Side-chain substitutions in a minibinder against muconolactone delta-isomerase

The target is muconolactone delta-isomerase, with the sequence: MEYLTDLVTTVPEGTSPTRVDELRAAEKIRAVELAKAGHLVRLWRPPLDPGEWRSIGLFRANDEAELHEILASLPLHIWMKVTITPLTPHPNDPEYRALQAGGHLQV

The starting binder is: NEEIELVEEYISILRKSIKSLIEEGEQNGTMKNPKYKKELAFLLKMFREAVKKLIKLLKEEAEKQ

This is the structural model for those sequences.
């Protein structure tokens, strides 16, 4: 099942820039691992106000419990507030229509 | 093994960040602060999980020999 996530990061006051850089580097590696495992599908940056740290991610997991475990495995998760929207295919989704059309549909 | 190398690099970064956080807590006198304790516990948990993954991968690699 696919999930749209809104990932807002807020660094606690007094955190050294070195630690921020270290956790960013660790997150980059964890993101590669999650992509290889088929869990992280897409990651985008929405329009942001100055100073905002936020990403939009498309994740795949068997259920929300697995999704929460995946999100908790991100090094930056301790600084994140995550909003999760479960998604089902829309009939007019080009990817969904392409999969259905592969069987040669007759109208 | 590329997967082993990625996990080793990840562990190395986490170890550095844990050390940095401990040093910050000692220097700033924040070792009893609930936010510091939560952050340290989180990093330690991540480190333990990464080490477990590395051990599993090394055992799998040895079994292929």
């Amino acid at each position: 099942m696919e999930y749209l996530t809104d990932l807002v990061t807020t660094v606690p006051e007094g955190t050294s820039p070195t630690r921020v850089d270290e956790l960013r580097a660790a997150e980059k590696i964890r993101a590669v691992e999650l992509a290889k495992a088929g869990h992280l599908v897409r990651l985008w940056r929405p329009p942001l106000d100055p100073g905002e740290w936020r990403s939009i991610g498309l994740f795949r997991a068997n259920d929300e419990a697995e999704l929460h475990e995946i999100l908790a495995s991100l090094p930056l998760h301790i600084w994140m507030k995550v909003t999760i929207t479960p998604l089902t295919p829309h009939p007019n989704d080009p990817e969904y229509r392409a999969l259905q059309a592969g069987g040669h549909l007759q109208v | 093994n590329e997967e082993i190398e990625l996990v080793e690099e990840y562990i190395s970064i986490l170890r550095k960040s844990i050390k940095s956080l401990i040093e910050e807590g000692e220097q700033n006198g924040t070792m009893k602060n609930p936010k510091y304790k939560k952050e340290l516990a989180f990093l330690l948990k991540m480190f333990r999980e990464a080490v477990k993954k590395l051990i599993k991968l090394l055992k799998e690699e040895a079994e292929k020999q």

The structures and effects described here are predictions from a structural model, plausible but not verified by any measurement.

Trial 1 makes E9A in the starting binder, which serves as the parent sequence until a variant improves on it. Glu9, in the binder's first helix, packs against target Ile29. In this model, E9A appears to leave the binder worse at binding the target. Alanine hardly reaches Ile29, and binder Ser20 stops packing against target Arg19. Although glutamate ends in a charge, its methylene groups can cover a hydrophobic neighbor, and that cover is probably what is missed.

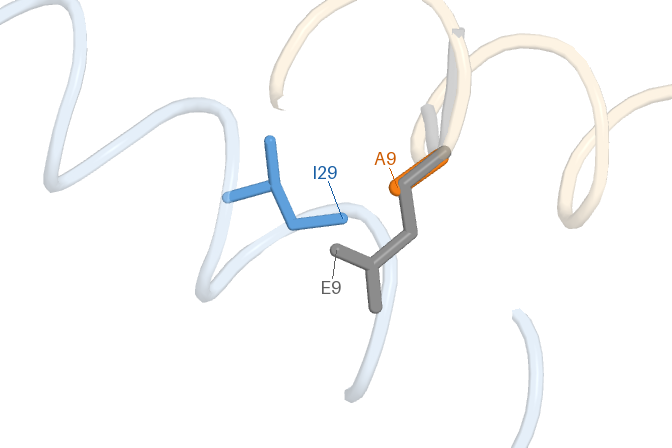
E9A beside target Ile29, with the old side chain in gray, the new one in orange and the target in blue. Dashes in these pictures mark polar contacts in a single prediction; the text counts only contacts that most of the models share.

Trial 2 is K16Y. Lys16, also in the first helix, only grazes target Glu22. With K16Y, the binder appears to bind the target much less tightly. Tyrosine also just grazes Glu22, and Ser20 again loses its packing against target Arg19. Removing a positive charge near a glutamate may contribute, but the contacts do not explain so large a drop.

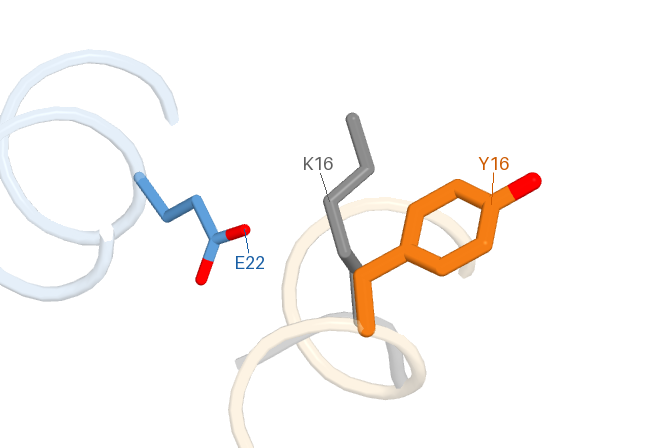
K16Y beside target Glu22.

Trial 3 is E24D. Glu24, late in the first helix, hydrogen bonds to target Ser16 and forms a salt bridge with target Arg19. With E24D installed, the binder is expected to prove an inferior binder. Aspartate keeps the charge but is a methylene shorter, and it makes only marginal contact with either partner. The position seems to require reach as well as charge.

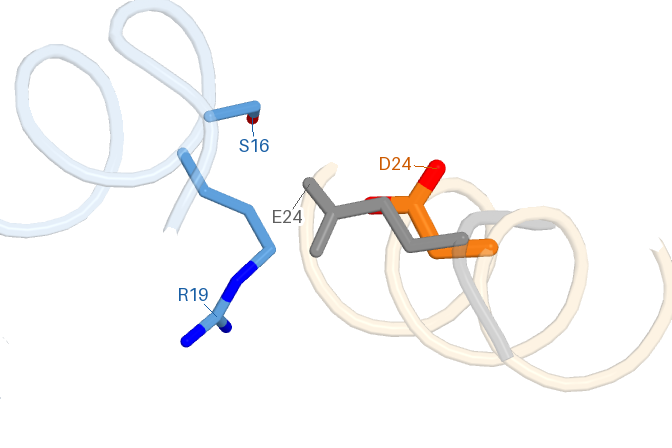
E24D with target Ser16 and Arg19.

Trial 4 is K16R+E39R. Lys16 lies at the fringe of target Glu22, while Glu39, in the second helix, forms a salt bridge with target Arg19 and both hydrogen bonds to and packs against target Trp79. The pair appears detrimental to binding in the model. The binder shifts to a different pose, in which Arg16 has no lasting contact and Arg39 pairs with target Glu22 while sitting close to the like charge of Arg19. Turning an attraction into a repulsion is a plausible cause, though the substitutions cannot be judged separately.

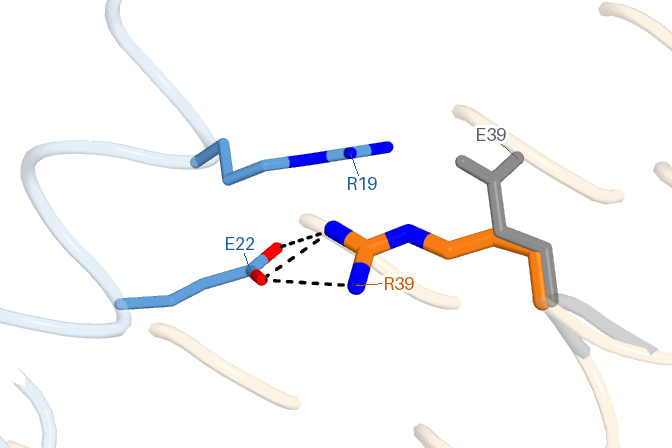
E39R with target Arg19 and Glu22, the old binder laid onto the new pose.

Trial 5 is K53R. Lys53, in the second helix, forms a salt bridge with target Glu33 and sits near the positive charge of target Arg30. The model suggests that K53R leaves affinity for the target higher than before. Arginine keeps the salt bridge and the like-charged neighbor, but now packs against Arg30. Flat guanidinium groups spread their charge and can lie against other arginines, which may account for the gain. Elsewhere, binder Leu6 and Tyr10 pick up packing against target Lys36 and Arg30 respectively, Ser20 exchanges packing for a hydrogen bond to target Arg19, and Glu39 loses its hydrogen bond to target Trp79. This variant becomes the parent sequence.

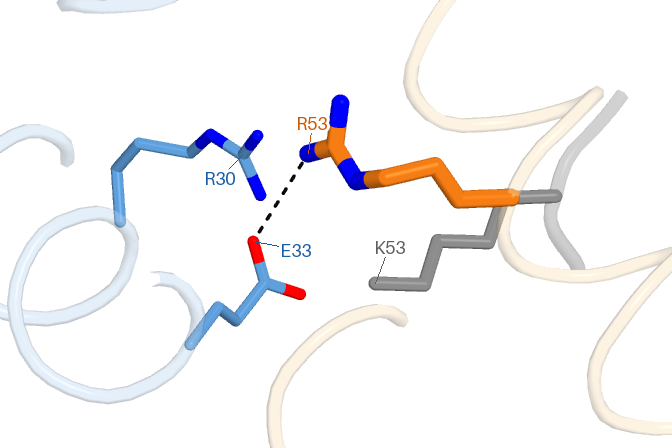
K53R with target Arg30 and Glu33.

Trial 6 is F42Q. Phe42, in the second helix, lies against target Pro75, His77 and Ile78, where a loop runs into a helix. Relative to the parent sequence, F42Q is predicted to bind far worse. Glutamine touches only Ile78, and in the first helix Tyr10, Ser17 and Ser20 also lose contacts. A flexible polar side chain is probably a poor replacement for a broad, rigid ring on this largely nonpolar patch.

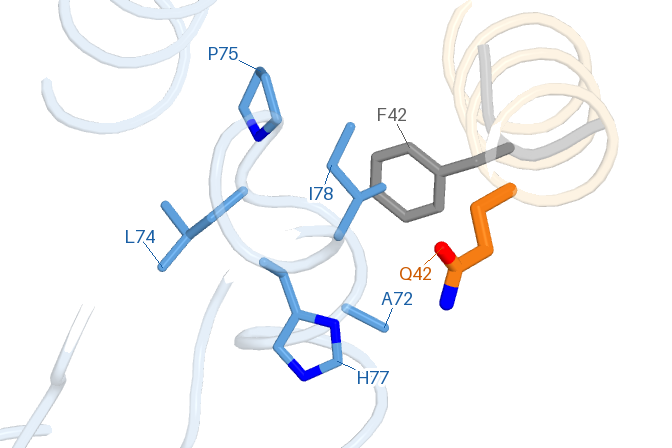
F42Q with target Ala72, Leu74, Pro75, His77 and Ile78.

Trial 7 is I13R. Ile13, midway along the first helix, packs against Glu22, Ala25 and Ala26 on a helix of the target. In this model, I13R appears to weaken binding. Arginine still rests on the alanines and gains a salt bridge to Glu22, but binder Ser17 and Ser20 lose their hydrogen bonds to target Glu22 and Arg19. The new charge pair may simply displace existing polar contacts, while offering the alanines a less hydrophobic partner.

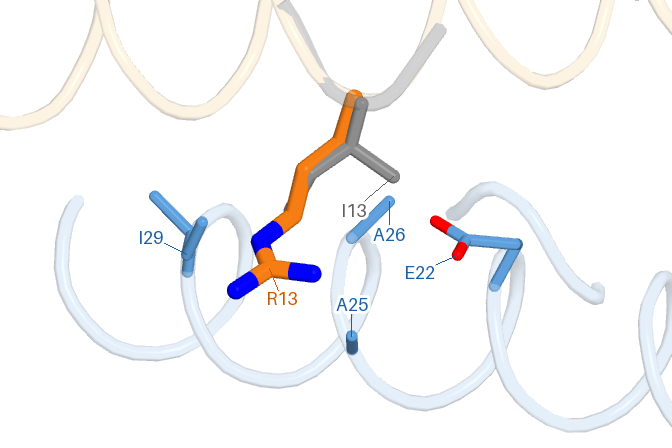
I13R with target Glu22, Ala25, Ala26 and Ile29.

Trial 8 is L6T. Leu6, near the start of the first helix, packs against target Ile29, Val32 and Lys36. With L6T, the binder is predicted to bind the target far less tightly. Threonine gives up those contacts and touches target Glu33 instead. It is short, polar and branched at the beta carbon, so it likely leaves the hydrophobic patch uncovered and suits the helix less well.

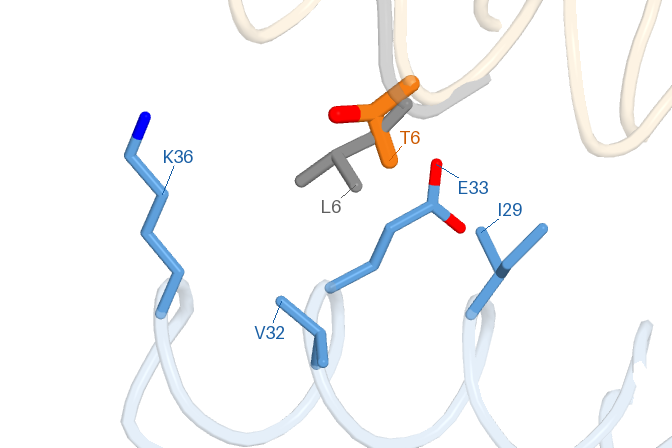
L6T with target Ile29, Val32, Glu33 and Lys36.

Trial 9 is S17A. Ser17, in the first helix, hydrogen bonds to target Glu22 and makes a backbone hydrogen bond with target Arg19. With S17A installed, the binder is expected to prove about equivalent. Alanine replaces those bonds with packing against Glu22. That packing, together with alanine's preference for helices, may offset the loss. The parent sequence keeps its serine.

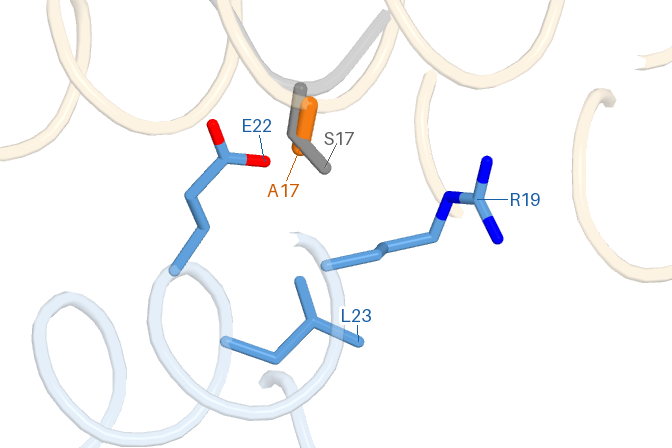
S17A with target Arg19, Glu22 and Leu23.

Trial 10 is L6I+F42V. Leu6 covers target Ile29, Val32 and Lys36, and Phe42 covers target Pro75, His77 and Ile78. The combination appears strongly detrimental to predicted binding. Ile6 touches Glu33 and Lys36 but neither hydrophobic partner, and Val42 retains only Ile78. Binder Met46 also loses contact with target Ser73. Both new residues are hydrophobic, which suggests that shape and reach matter too, although the loss cannot be divided between them.

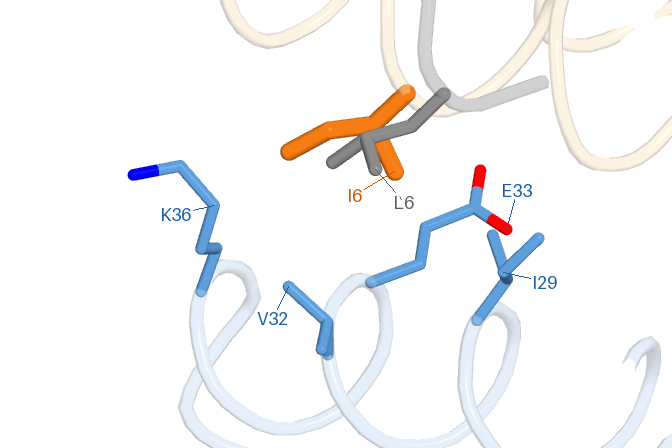
L6I with target Ile29, Val32, Glu33 and Lys36.

Trial 11 is I13L+N28Q. Ile13 packs against target Glu22, Ala25 and Ala26, whereas Asn28, at the end of the first helix, has no consistent contact with the target. The model suggests that the pair raises affinity. Leu13 stays on the alanines and lets go of Glu22, and Gln28 hydrogen bonds to the backbone of Gly14 in a target loop. Binder Ser17 now packs against target Leu23, and its hydrogen bond with Glu22 becomes a backbone one, while Ser20 returns from hydrogen bonding to packing with target Arg19. Glutamine's extra length and leucine's fit in a helix could each help, and neither can be credited alone. Both substitutions enter the parent sequence.

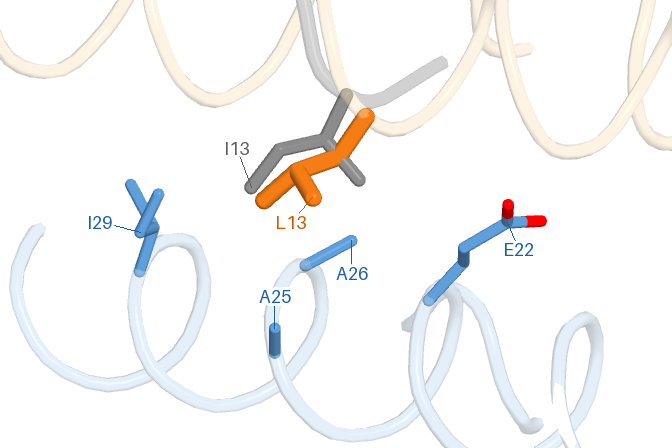
I13L with target Glu22, Ala25, Ala26 and Ile29.

Trial 12 is L6M. In the current parent sequence, Leu6 packs only against target Ile29. Relative to that parent, L6M is predicted to bind about the same. Methionine keeps Ile29 and adds target Val32. It seems long and nonpolar enough to do leucine's job, with the added contact perhaps paid for by restraining a more flexible chain. Leucine stays.

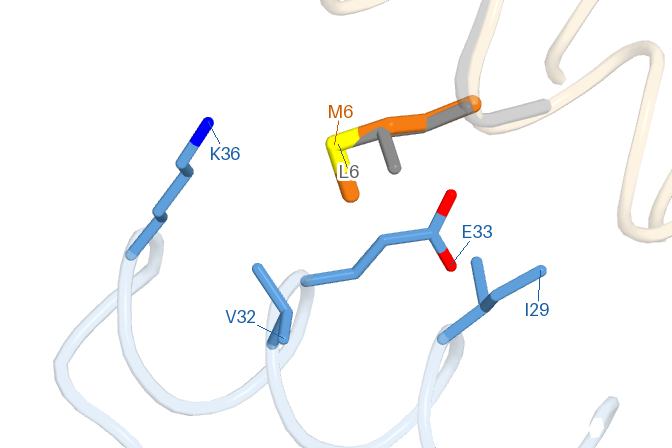
L6M with target Ile29, Val32, Glu33 and Lys36.

Trial 13 is L13Q+K38N. Leu13 rests on target Ala25 and Ala26, and Lys38, in the second helix, packs against target Ile78. In this model, the pair appears to leave the binder worse at binding the target. Gln13 still touches the alanines and extends to target Ile29, while Asn38 scarcely meets Ile78. Binder Ser17 and Ser20 lose contacts as well. Either a polar amide on nonpolar surface or the loss of lysine's long hydrocarbon stem could be responsible.

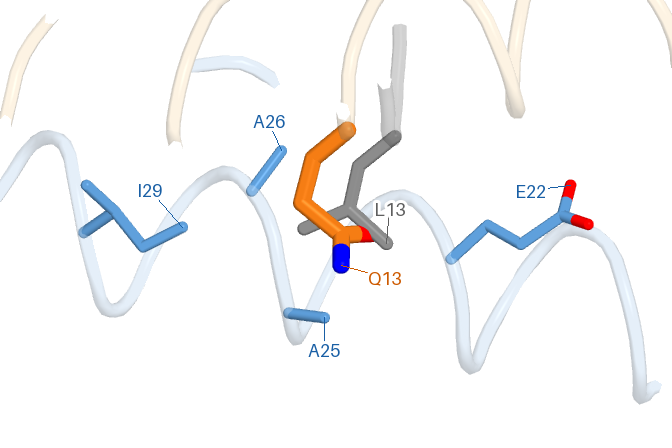
L13Q with target Glu22, Ala25, Ala26 and Ile29.

Trial 14 returns to S17A, now in the parent sequence carrying Leu13 and Gln28. Here Ser17 packs against target Leu23 and makes a backbone hydrogen bond with target Glu22. With S17A, the binder appears to bind the target more tightly in the model. Alanine preserves both contacts. The hydroxyl may no longer have a job, leaving a methyl group as the better neighbor for leucine and the better helix former. Comparison with trial 9 suggests that a substitution's value depends on its background. Ala17 joins the parent sequence.

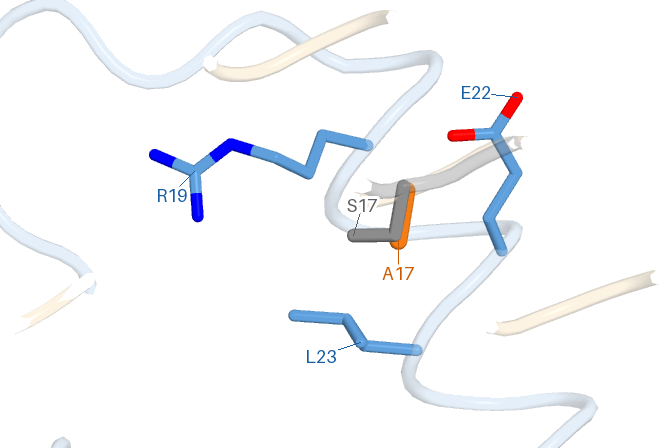
S17A with target Arg19, Glu22 and Leu23.

Trial 15 is F42M. Phe42 still spans target Pro75, His77 and Ile78. With F42M installed, the binder is expected to prove markedly inferior. Like glutamine and valine, methionine holds only Ile78, and a new hydrogen bond from binder Tyr10 to the backbone of target Ser73 does not compensate. Since methionine is both long and hydrophobic, the missing property is probably the ring's flat breadth.

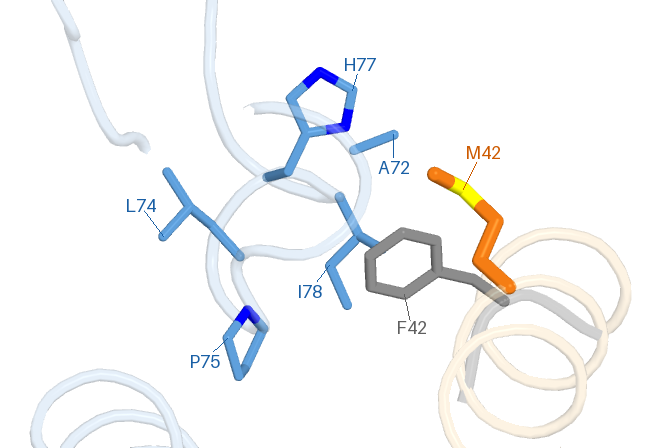
F42M with target Ala72, Leu74, Pro75, His77 and Ile78.

Trial 16 is E24K. Glu24 now packs against target Thr15, Ser16 and Arg19, hydrogen bonds to the side chain and backbone of Ser16, and keeps its salt bridge with Arg19. E24K appears highly detrimental to predicted binding. Lysine merely brushes Ser16, and binder Lys16 and Ala17 lose their contacts with the target. An ammonium group can neither accept hydrogen bonds nor pair with arginine, so this stretch of the helix likely loses its anchor.

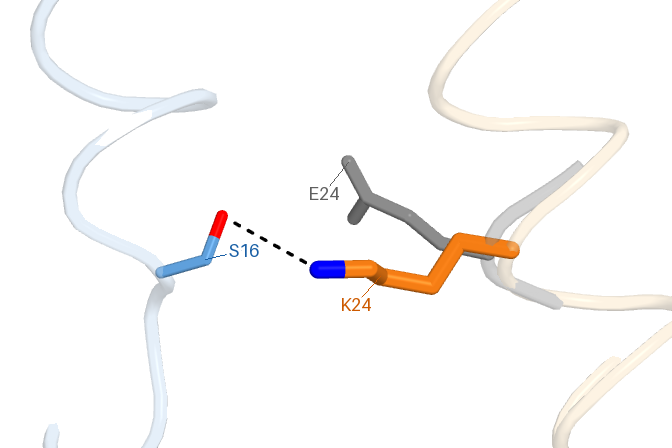
E24K with target Ser16, the old binder laid onto the new pose.

Trial 17 is Q28E. Gln28 packs against target Gly14 and hydrogen bonds to its backbone. The model suggests that Q28E leaves affinity lower than before. Glutamate makes no stable contact, and binder Glu24 stops packing against target Thr15. Glutamine and glutamate are nearly the same size, so the likely difference is the neutral amide, which can donate a hydrogen bond to a backbone carbonyl as a carboxylate cannot.

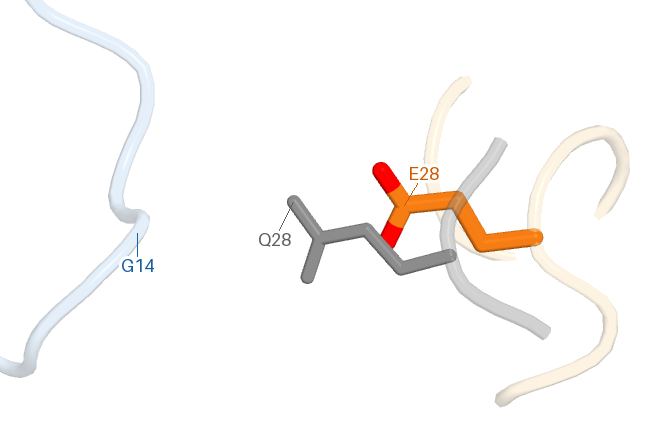
Q28E beside target Gly14.

Trial 18 is L13N+F42V. Leu13 lies on target Ala25 and Ala26, and Phe42 on target Pro75, His77 and Ile78. Relative to the parent sequence, the pair is predicted to bind worse. Asn13 keeps contact with the alanines, while Val42 again reaches only Ile78. Losing the ring is a likely contributor, but this trial does not isolate it, and the contacts do not explain why the drop is smaller than in the other trials at position 42.

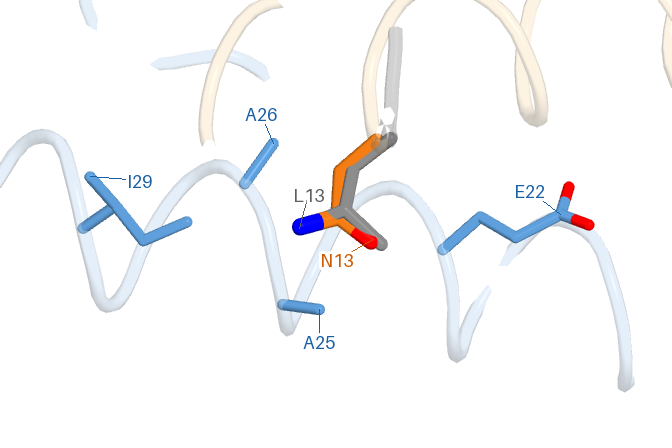
L13N with target Glu22, Ala25, Ala26 and Ile29.

Trial 19 repeats L6M, this time with Ala17 present. Leu6 again packs against target Ile29. In this model, L6M appears to leave the binder no better or worse at binding the target. Methionine touches target Ile29, Val32 and Glu33, yet the wider contact brings no evident gain. Covering Ile29 may be most of what this position contributes, and leucine is retained.

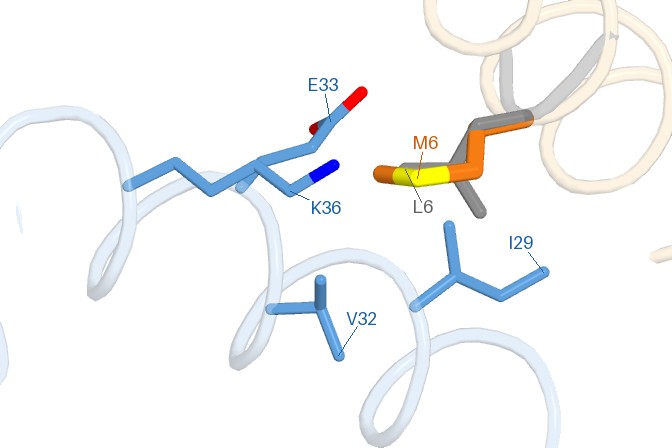
L6M with target Ile29, Val32, Glu33 and Lys36.

The best design overall carries I13L+S17A+N28Q+K53R. It is predicted to bind far better than the starting binder, and its interface is modelled with confidence. Its sequence is: NEEIELVEEYISLLRKAIKSLIEEGEQQGTMKNPKYKKELAFLLKMFREAVKRLIKLLKEEAEKQ

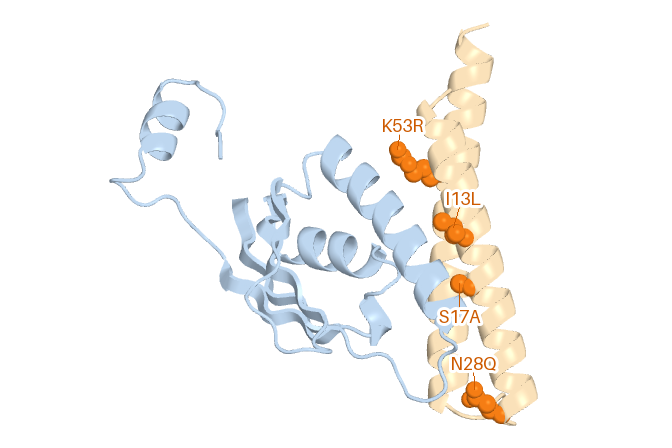
The final complex, with the target in pale blue, the binder in pale orange and the side chains that differ from the start as orange spheres.

The predictions favor a binder that covers the target's nonpolar patches with side chains of suitable shape. Target Pro75, His77 and Ile78 call for a broad ring, and every variant lacking binder Phe42 is predicted to bind worse. Binder Lys38 and Met46 flank that ring. Target Ile29 favors leucine or methionine at position 6 and glutamate's reach at position 9, with Tyr10 packing alongside and extending to Pro75. Leucine at position 13 suits target Ala25 and Ala26, and once Leu13 and Gln28 are present, alanine at position 17 suits target Leu23.

Among the polar contacts, the predictions favor acidic residues around target Arg19: a full-length glutamate at position 24, which also holds target Ser16, and probably Glu39, whose replacement is tested only in a pair. Glutamine at position 28 reaches the backbone of target Gly14. Lysine is preferred to tyrosine at position 16, and arginine to lysine at position 53, although Arg53 is not among the steady contacts in the final model.

The changes the predictions disfavor are shortening side chains that only just reach the target, placing beta-branched residues at position 6, putting polar or charged groups at position 13, adding an acid at position 28, and turning positive charge toward target Arg19.